# Meeting a Tryptophan Loop: An Antibody Against a Bacterial GIY-YIG Domain

The most distinctive feature of this site is a tryptophan, held in a loop between a glycine and a tyrosine. It offers a broad aromatic surface to any binder, but its surroundings are mixed: acidic and basic side chains lie close by, along with the exposed edge of a strand. The target is a GIY-YIG domain-containing protein from Bacteria, and the binder is an antibody Fv, a paired VH and VL.

Target sequence: MSYWVYIITNRPHGTLYVGVTGELERRIWQHKTGALEGFSKRYALKRLVHFEQFREVTSAIDREKRIKGWLRQKKIDLITRTNPLWRDLSEGWYGDKAGP

Starting binder, VH then VL: VH: QVQLVQSGAEVKKPGASVKVSCKASGYDFSILFMHWVRQAPGQGLEWMGTINIEFGGTNYAQKFQGRVSMTRDTSTSTVYMELSSLRYEDTAVYYCAREGFFPLDEDGGYTPQAFAYWGQGTLVTVSS VL: QSVLTQPASVSGSPGQSITISCTGTSSDVRLLEGMSWYQQHPGKAPKLMIYEVSKRASGVSSRFSGSKSGNTASLTISGLQAEDEADYYCFSYGEGNRVVFGGGTKLTVL

The tryptophan is Trp93. Residues prefixed H: or L: belong to the binder's heavy or light chain; those without a prefix belong to the target. Numbering runs sequentially along each chain and is not an antibody numbering scheme.

No laboratory measurement stands behind what follows: the structures are modelled, and each effect is called from a structure prediction model's own rating of the interface.

At the start, H:Phe33 and H:Asn52 lie against Trp93, while H:Phe55 covers Glu25, Tyr94 and Pro100. The long CDR-H3 runs along the strand residues Phe51, Glu52 and Gln53 and sends acidic side chains toward Arg63, Arg66 and Arg81. The light chain reaches Pro84 and the loop from Arg87 to Glu91. Each mutant below is built on the current lead and compared with it.

## H:E54N

H:Glu54, in CDR-H2, packs against Glu25, which places two negative charges side by side. The substitution keeps a polar side chain of similar size but removes the charge.

Binding of the binder after H:E54N is predicted to be better than that of the current lead, and the substitution is carried forward. H:Asn54 still packs on Glu25 and now hydrogen-bonds to it. Relief of the like-charge repulsion is the likely reason. Elsewhere, L:Glu52 gains a salt bridge with Arg81.

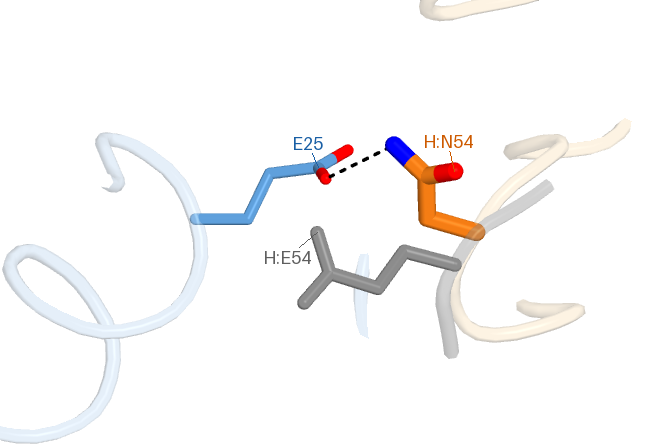
H:E54N beside target Glu25, with the old side chain in gray, the new one in orange and the target residue in blue. Each close-up shows one of several predicted models, with close polar atoms joined by dashes; the text counts only contacts that most of the models share.

## H:G109R with L:R30L

H:Gly109, in CDR-H3, makes a hydrogen bond to Glu52 through its backbone. L:Arg30, in CDR-L1, packs on Pro84. This mutant places a long, positively charged side chain at the first position and a greasy one at the second.

Mutant: H:G109R with L:R30L; predicted classification: strongly affinity-reducing. The current lead stays. H:Arg109 does form a salt bridge with Glu52, but it also crowds Arg63, another positive charge, and H:Asp107 loses its salt bridge with Arg63. L:Leu30 packs on Pro84 and Leu85. The clash of like charges may contribute, though the pair cannot be separated here.

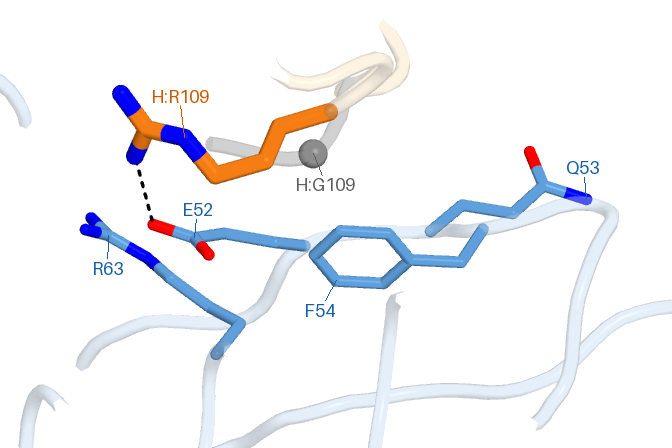
H:G109R in CDR-H3, shown with target residues Glu52, Gln53, Phe54 and Arg63.

## H:F33Y with H:F101L

H:Phe33, in CDR-H1, packs on Trp93. H:Phe101, in CDR-H3, packs on Trp4 and Gln53. One substitution adds a hydroxyl to an aromatic ring; the other replaces a ring with a smaller aliphatic side chain.

It would seem that H:F33Y with H:F101L leaves predicted affinity for the target about where it was, so neither is adopted. H:Tyr33 hydrogen-bonds to Trp93 and to the backbone of Leu89 and Glu91. In exchange, H:Leu101 only grazes Gln53, and H:Asn52 loses its hydrogen bond to Glu25. Gains and losses may offset each other.

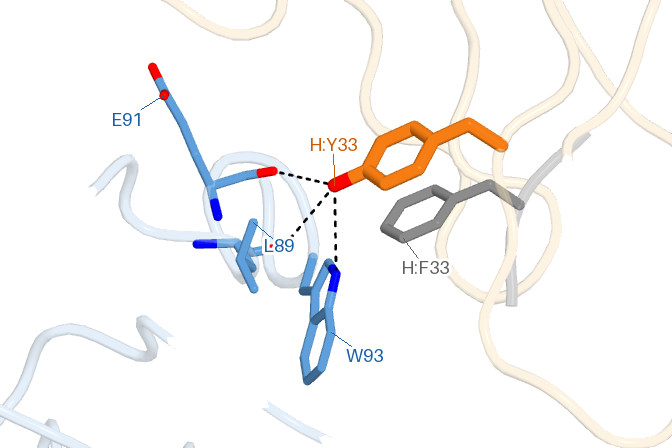
H:F33Y in CDR-H1, shown with target residues Leu89, Glu91 and Trp93.

## H:S30Y, H:F55A and L:K55Y

H:Ser30, in CDR-H1, lightly touches Ser2 and Trp4. H:Phe55, in CDR-H2, packs on Glu25, Tyr94 and Pro100. L:Lys55, in CDR-L2, sits near Arg81, a like charge. The mutant adds two tyrosines and cuts the phenylalanine back to alanine.

The triple substitution renders the binder less potent at binding the target, by prediction, and the current lead is kept. H:Tyr30 now packs on Trp4, but H:Ala55 merely brushes Glu25 and Trp93, and L:Tyr55 makes only slight contact with Arg81. Losing the large aromatic surface of H:Phe55 is a plausible cause, but not an isolated one.

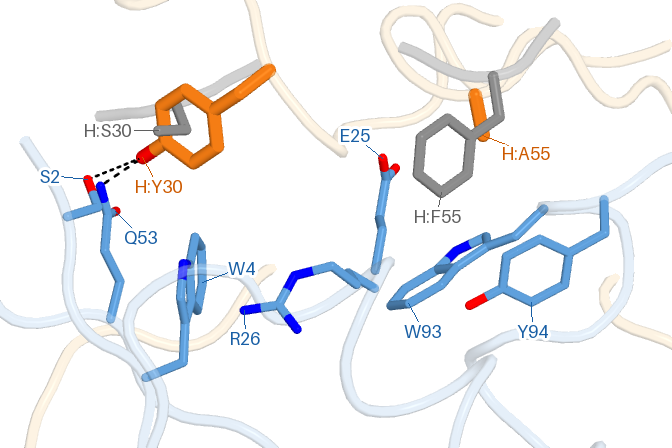
H:F55A and H:S30Y, shown with target residues Ser2, Trp4, Glu25, Arg26, Gln53, Trp93 and Tyr94.

## H:G108D

H:Gly108, near the tip of CDR-H3, lies lightly against Glu52, Phe54 and Arg63. Aspartate brings a negative charge to a spot with an acid on one side and a base on the other.

Once H:G108D is introduced, the binder becomes a weaker binder in the model, and the substitution is dropped. H:Asp108 wins a salt bridge with Arg63 but sits close to the like charge of Glu52. H:Asp105 and H:Asp107 both lose their own salt bridges with Arg63. The new acid seems to displace existing charge pairs rather than add to them.

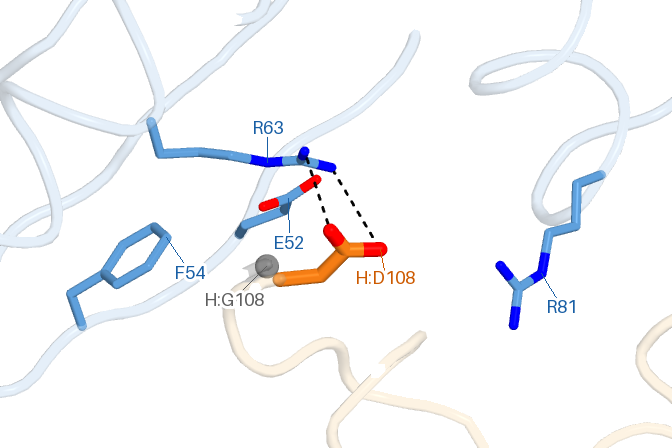
H:G108D at the tip of CDR-H3, shown with target residues Glu52, Phe54, Arg63 and Arg81.

## H:G108D with H:G109W

The same aspartate is now joined by a tryptophan at the neighboring glycine, H:Gly109, whose backbone hydrogen-bonds to Glu52. The lead is unchanged, so this mutant can be read directly against H:G108D alone.

Relative to the current lead, H:G108D with H:G109W is predicted to make the binder a far poorer binder of the target. The model no longer settles on a trustworthy placement, so no new contacts can be described. Since H:G108D alone costs less, H:G109W appears to add harm of its own, perhaps through sheer bulk.

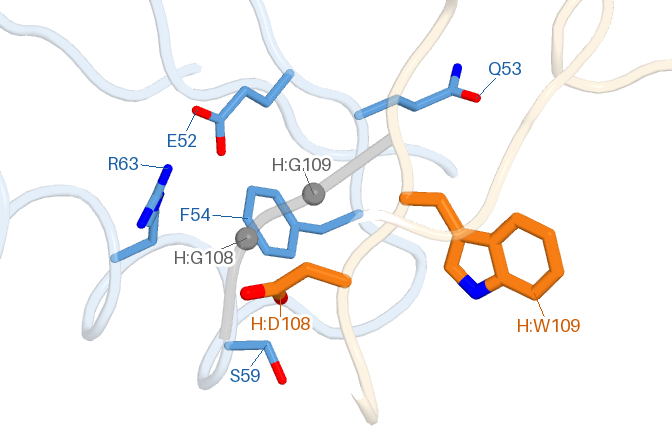
H:G109W and H:G108D, laid onto the earlier design's pose, with target residues Glu52, Gln53, Phe54, Ser59 and Arg63.

## L:L31F

L:Leu31, in CDR-L1, makes slight contact with Leu85. Phenylalanine is larger and aromatic, but still hydrophobic.

Binding of the binder after L:L31F is predicted to be on par with that of the current lead, which remains in place. L:Phe31 touches Leu85 as lightly as leucine did. L:Asn97 picks up a hydrogen bond to the backbone of Leu89, with no visible benefit. The similar outcome fits one hydrophobic group replacing another at the margin.

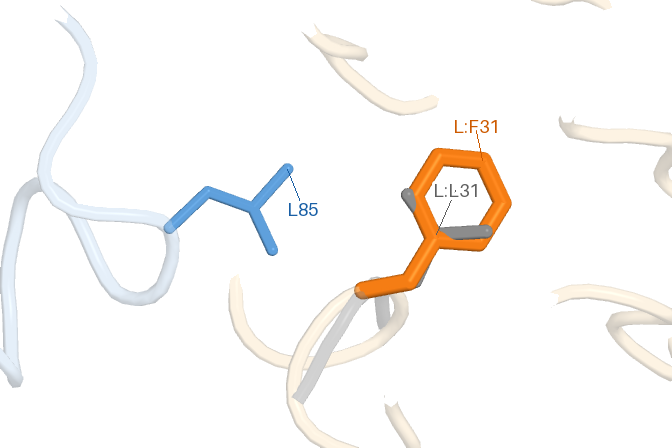
L:L31F in CDR-L1, shown with target residue Leu85.

## H:F33L, H:N52D and H:G57A

All three positions face the tryptophan loop. H:Phe33 packs on Trp93; H:Asn52 does too, and hydrogen-bonds to Glu25; H:Gly57 pairs backbone to backbone with Trp93. The mutant removes a ring, adds a negative charge and adds a methyl group.

Mutant: H:F33L, H:N52D and H:G57A; predicted classification: strongly affinity-reducing. The lead does not change. H:Leu33 has no steady contact with the target, H:Asp52 only skims Trp93, and H:Ala57 loses the backbone pairing. An acid near Glu25 is unpromising on charge grounds, but the three effects cannot be told apart.

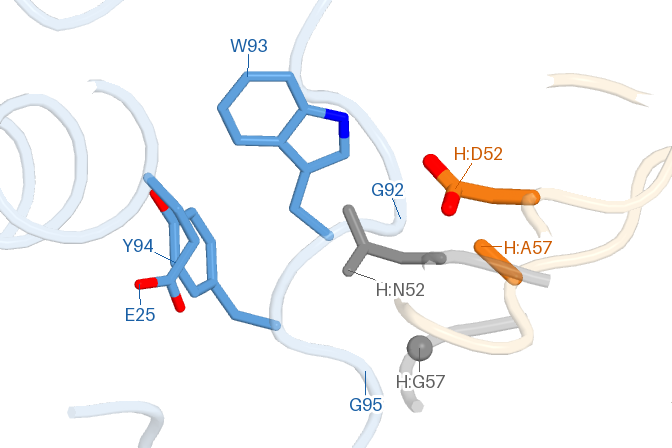
H:G57A and H:N52D, shown with target residues Glu25, Gly92, Trp93, Tyr94 and Gly95.

## L:E33N

L:Glu33, in CDR-L1, packs on Pro84, a partner that offers its charge nothing to pair with. Asparagine is shorter and neutral.

It would seem that L:E33N leaves predicted affinity for the target roughly where it was, and the glutamate is retained. L:Asn33 spreads faint contacts over Thr80, Arg81 and Pro84. The packing is looser, yet the prediction hardly responds, which suggests that this position carries little of the interface.

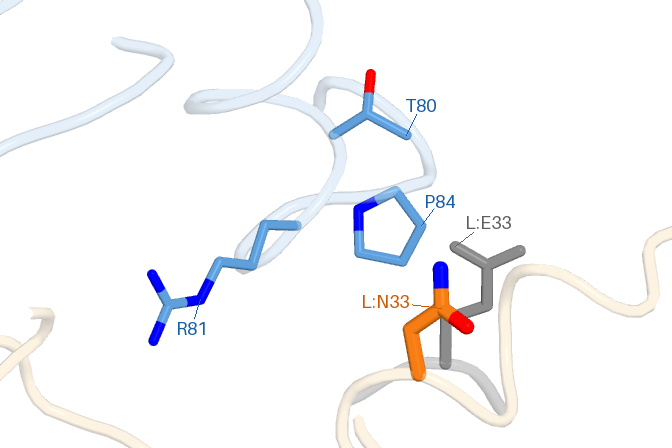
L:E33N in CDR-L1, shown with target residues Thr80, Arg81 and Pro84.

## H:Y110L with L:G34V

H:Tyr110, in CDR-H3, pairs backbone to backbone with Gln53. L:Gly34, in CDR-L1, has no steady contact with the target. The mutant exchanges a large aromatic side chain for leucine and gives the glycine a compact hydrophobic one.

H:Y110L with L:G34V is predicted to render the binder more potent at binding the target, and both substitutions enter the current lead. H:Leu110 keeps the backbone pairing with Gln53, while L:Val34 now packs on Thr82 and Pro84. That added hydrophobic contact may help, but the two contributions are not separated.

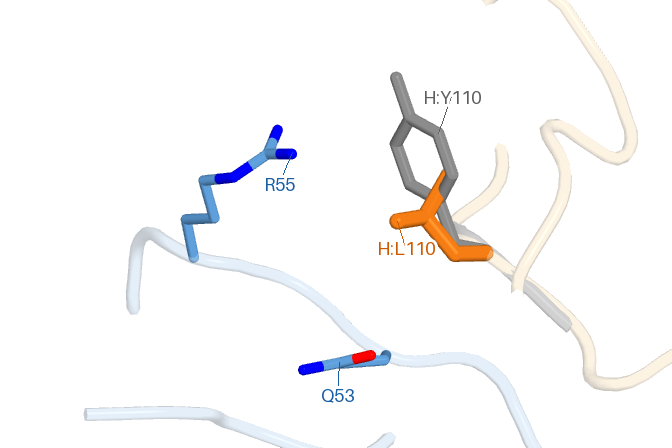
H:Y110L in CDR-H3, shown with target residues Gln53 and Arg55.

## H:G57D

H:Gly57, in CDR-H2, still pairs backbone to backbone with Trp93. Here it is changed alone, to a larger and negatively charged residue.

Once H:G57D is introduced, the binder becomes a much weaker binder, according to the prediction, and glycine is restored. H:Asp57 packs on Gly92, but the backbone pairing with Trp93 is gone. H:Asn52 loses both its packing on Trp93 and its hydrogen bond to Glu25. The likely reason is that a side chain does not fit where the backbone must come close.

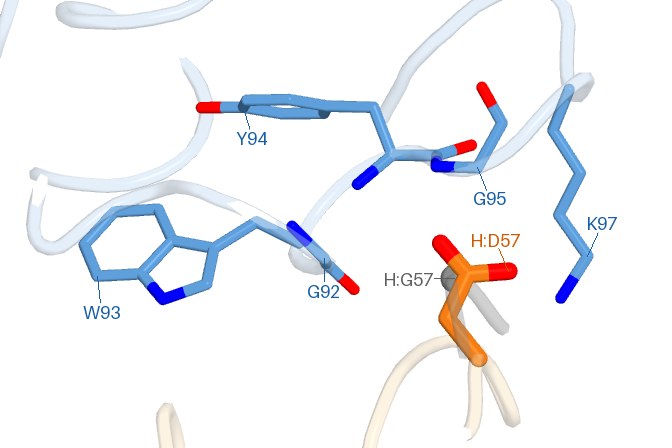
H:G57D in CDR-H2, shown with target residues Gly92, Trp93, Tyr94, Gly95 and Lys97.

## H:G109Y with L:G94Q

H:Gly109 again starts with its backbone hydrogen bond to Glu52. L:Gly94, in CDR-L3, lightly touches Leu85 and Arg87. Both glycines receive large side chains, one aromatic and one polar.

Relative to the current lead, H:G109Y with L:G94Q is predicted to make the binder a far poorer binder of the target, and neither is kept. The backbone of H:Tyr109 now pairs with Gln53 instead of Glu52. Nearby, H:Leu104 loses its packing on Leu78 and Arg81. L:Gln94 just touches Arg87. Bulk at H:109 is a reasonable suspect, though L:G94Q may share the blame.

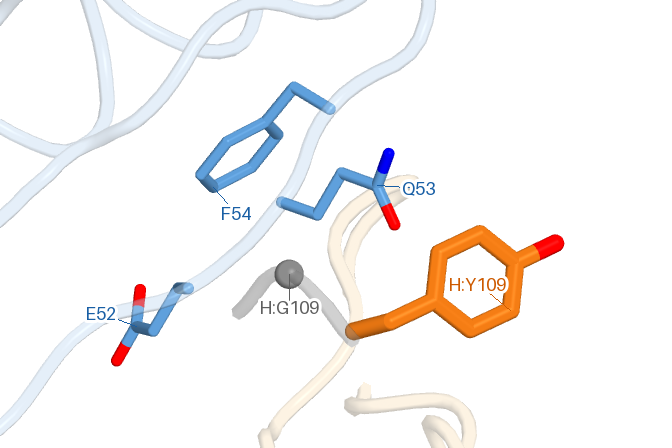
H:G109Y in CDR-H3, shown with target residues Glu52, Gln53 and Phe54.

## H:G108N with H:T111I

H:Gly108 rests lightly on Glu52, Phe54 and Arg63, and H:Thr111, further along CDR-H3, packs on Glu52. The mutant adds a neutral polar side chain at the first and a bulkier hydrophobic one at the second.

Binding of the binder after H:G108N with H:T111I is predicted to be worse than that of the current lead, which stands. H:Ile111 actually packs more widely, on His50, Glu52 and Thr82. But H:Leu104 lets go of Glu52, and H:Asp105 loses its salt bridge with Arg63. The wider local packing apparently does not repay those losses; which substitution causes them is unclear.

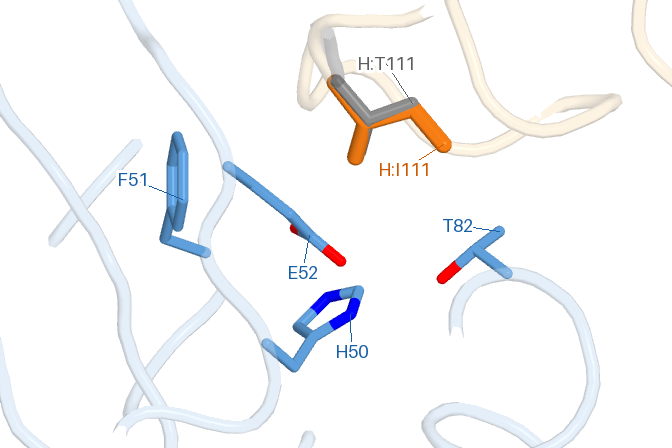
H:T111I in CDR-H3, shown with target residues His50, Phe51, Glu52 and Thr82.

## H:F33G, H:N52Y and L:G94A

H:Phe33 and H:Asn52 share Trp93, and H:Asn52 also hydrogen-bonds to Glu25. L:Gly94 skims Leu85 and Arg87. The mutant deletes the ring at H:33, introduces one at H:52 and adds a methyl group at L:94.

Mutant: H:F33G, H:N52Y and L:G94A; predicted classification: affinity-enhancing. All three join the current lead. H:Gly33 has no steady contact, but H:Tyr52 packs on Gly92 and Trp93, and H:Leu32 now packs on Phe51 and Trp93. L:Ala94 behaves much as glycine did. One aromatic ring may be taking over from another at Trp93, although the combination leaves individual credit open.

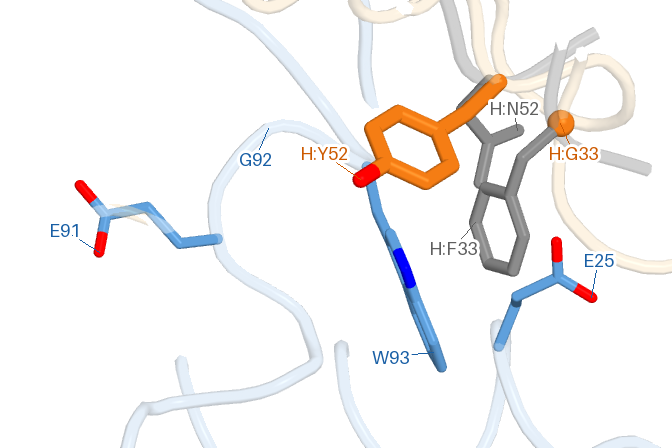
H:N52Y and H:F33G, shown with target residues Glu25, Glu91, Gly92 and Trp93.

## H:Y52F with H:L110Q

H:Tyr52 packs on Gly92 and Trp93, and H:Leu110 pairs with Gln53 through its backbone. The first substitution removes only a hydroxyl; the second turns a hydrophobic side chain polar.

It would seem that H:Y52F with H:L110Q leaves predicted affinity for the target much where it was, so the lead keeps tyrosine and leucine. H:Phe52 packs on the same two residues, and H:Gln110 keeps the backbone pairing. The result is consistent with the ring mattering more than the hydroxyl at H:52.

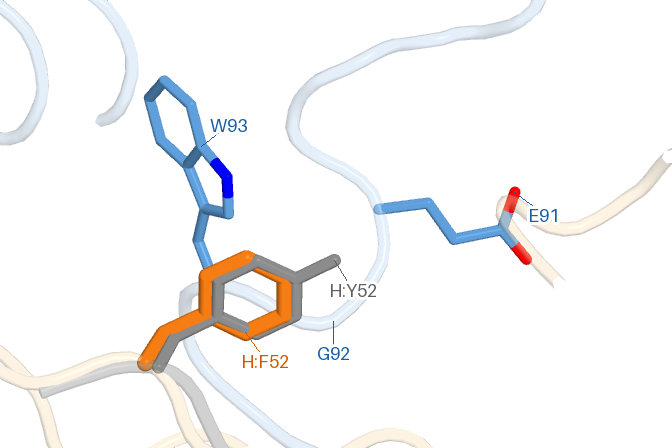
H:Y52F in CDR-H2, shown with target residues Glu91, Gly92 and Trp93.

## L:E33V

L:Glu33 packs on Pro84. Valine offers a smaller, uncharged and hydrophobic surface to the same proline.

L:E33V is predicted to render the binder neither more nor less potent at binding the target, and the glutamate stays. L:Val33 packs on Pro84 just as its predecessor did. Charged, polar and hydrophobic side chains have now all given similar predictions here, again suggesting a minor role.

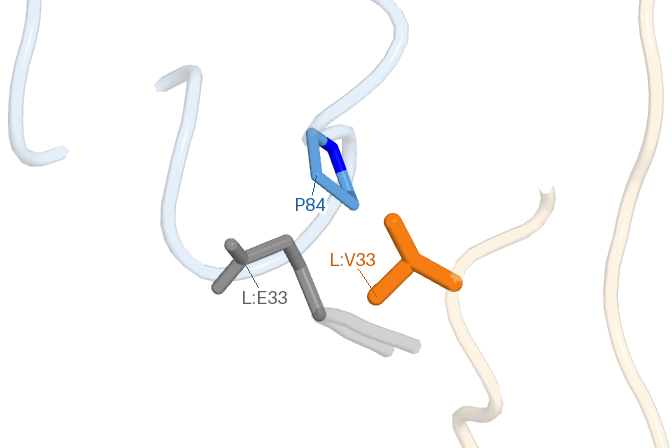
L:E33V in CDR-L1, with the old binder laid onto the new pose and target residue Pro84 shown.

## H:D107N

H:Asp107, in CDR-H3, forms salt bridges with Arg63 and Arg66 and packs on Arg66. Asparagine is nearly the same size but carries no charge.

Once H:D107N is introduced, the binder becomes neither a tighter nor a weaker binder in the prediction, and aspartate is retained. H:Asn107 makes only light contact with Phe54, Arg63 and Arg66. Losing two salt bridges would ordinarily be expected to cost something; the contacts do not explain why it does not here.

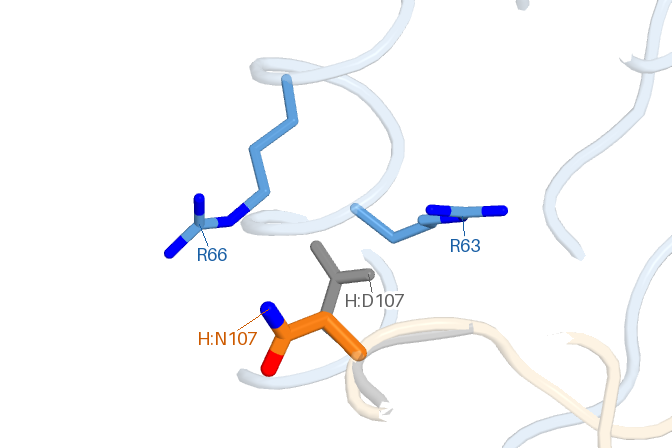
H:D107N in CDR-H3, shown with target residues Arg63 and Arg66.

## L:G96S

L:Gly96, in CDR-L3, grazes Glu91. Serine adds a small polar side chain.

Relative to the current lead, L:G96S is predicted to make the binder an equivalent binder of the target, and glycine remains. L:Ser96 touches Glu91 no more firmly than before, which fits the absence of a clear effect.

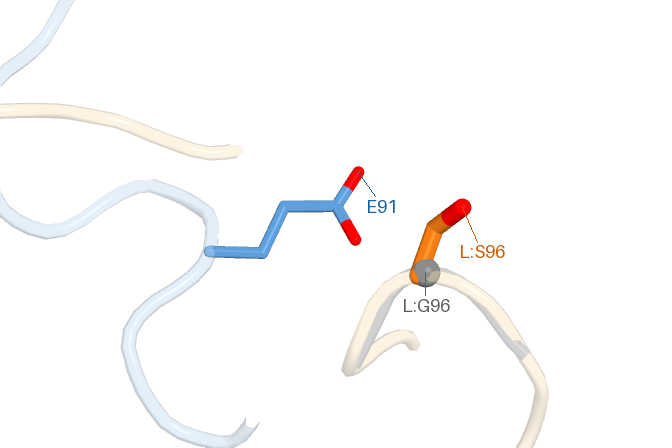
L:G96S in CDR-L3, shown with target residue Glu91.

## The final binder

The best design overall is the lead formed by H:E54N, then H:Y110L with L:G34V, then H:F33G, H:N52Y and L:G94A. Its predicted binding is far better than that of the starting binder.

Final binder, VH then VL: VH: QVQLVQSGAEVKKPGASVKVSCKASGYDFSILGMHWVRQAPGQGLEWMGTIYINFGGTNYAQKFQGRVSMTRDTSTSTVYMELSSLRYEDTAVYYCAREGFFPLDEDGGLTPQAFAYWGQGTLVTVSS VL: QSVLTQPASVSGSPGQSITISCTGTSSDVRLLEVMSWYQQHPGKAPKLMIYEVSKRASGVSSRFSGSKSGNTASLTISGLQAEDEADYYCFSYAEGNRVVFGGGTKLTVL

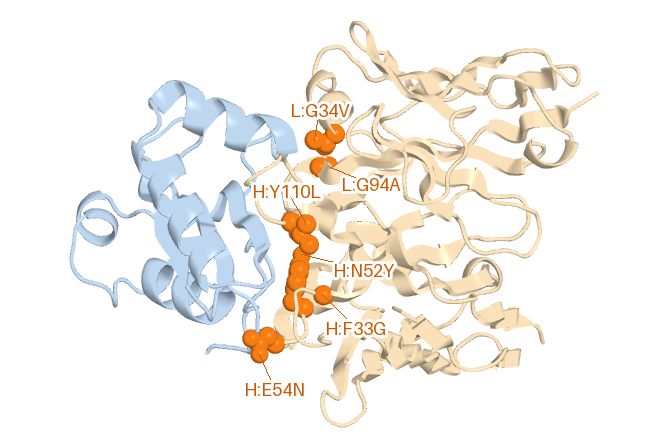
The whole final complex, with the target in pale blue, the binder in pale orange and the side chains that differ from the start as orange spheres.

## What this target wants from a binder

Around Trp93, the predictions favor an aromatic side chain at H:52, with tyrosine and phenylalanine seemingly interchangeable; both were tried only in combinations. H:33 need not carry a ring once H:52 does. Beside them, H:57 should remain glycine: aspartate alone is strongly unfavorable there. H:Phe55 is worth keeping for its broad packing, though its loss was never tested singly.

Near Glu25, the clearest lesson is to avoid negative charge. A neutral, polar asparagine at H:54 is favored over glutamate, in a test that stands by itself.

Along Glu52 and Gln53, CDR-H3 works largely through its backbone. H:109 should stay glycine, since arginine, tryptophan and tyrosine all accompany large predicted losses. H:108 also favors glycine: aspartate alone is worse, and asparagine fares no better in company with H:T111I. At H:110 the backbone pairing survives tyrosine, leucine and glutamine alike, so the side chain has some freedom.

Toward Arg63 and Arg66, acidic residues make sensible partners, but more acid is not automatically better, and the charge of H:Asp107 appears dispensable in the model.

On the light chain, a compact hydrophobic residue at L:34 suits Thr82 and Pro84, with the caveat that it arrived alongside H:Y110L. L:31, L:33 and L:96 tolerate the changes tried and are poor places to seek large gains. L:Asn97, never varied, hydrogen-bonds to Arg87 and to the backbone of the neighboring loop, a good reason to leave it alone.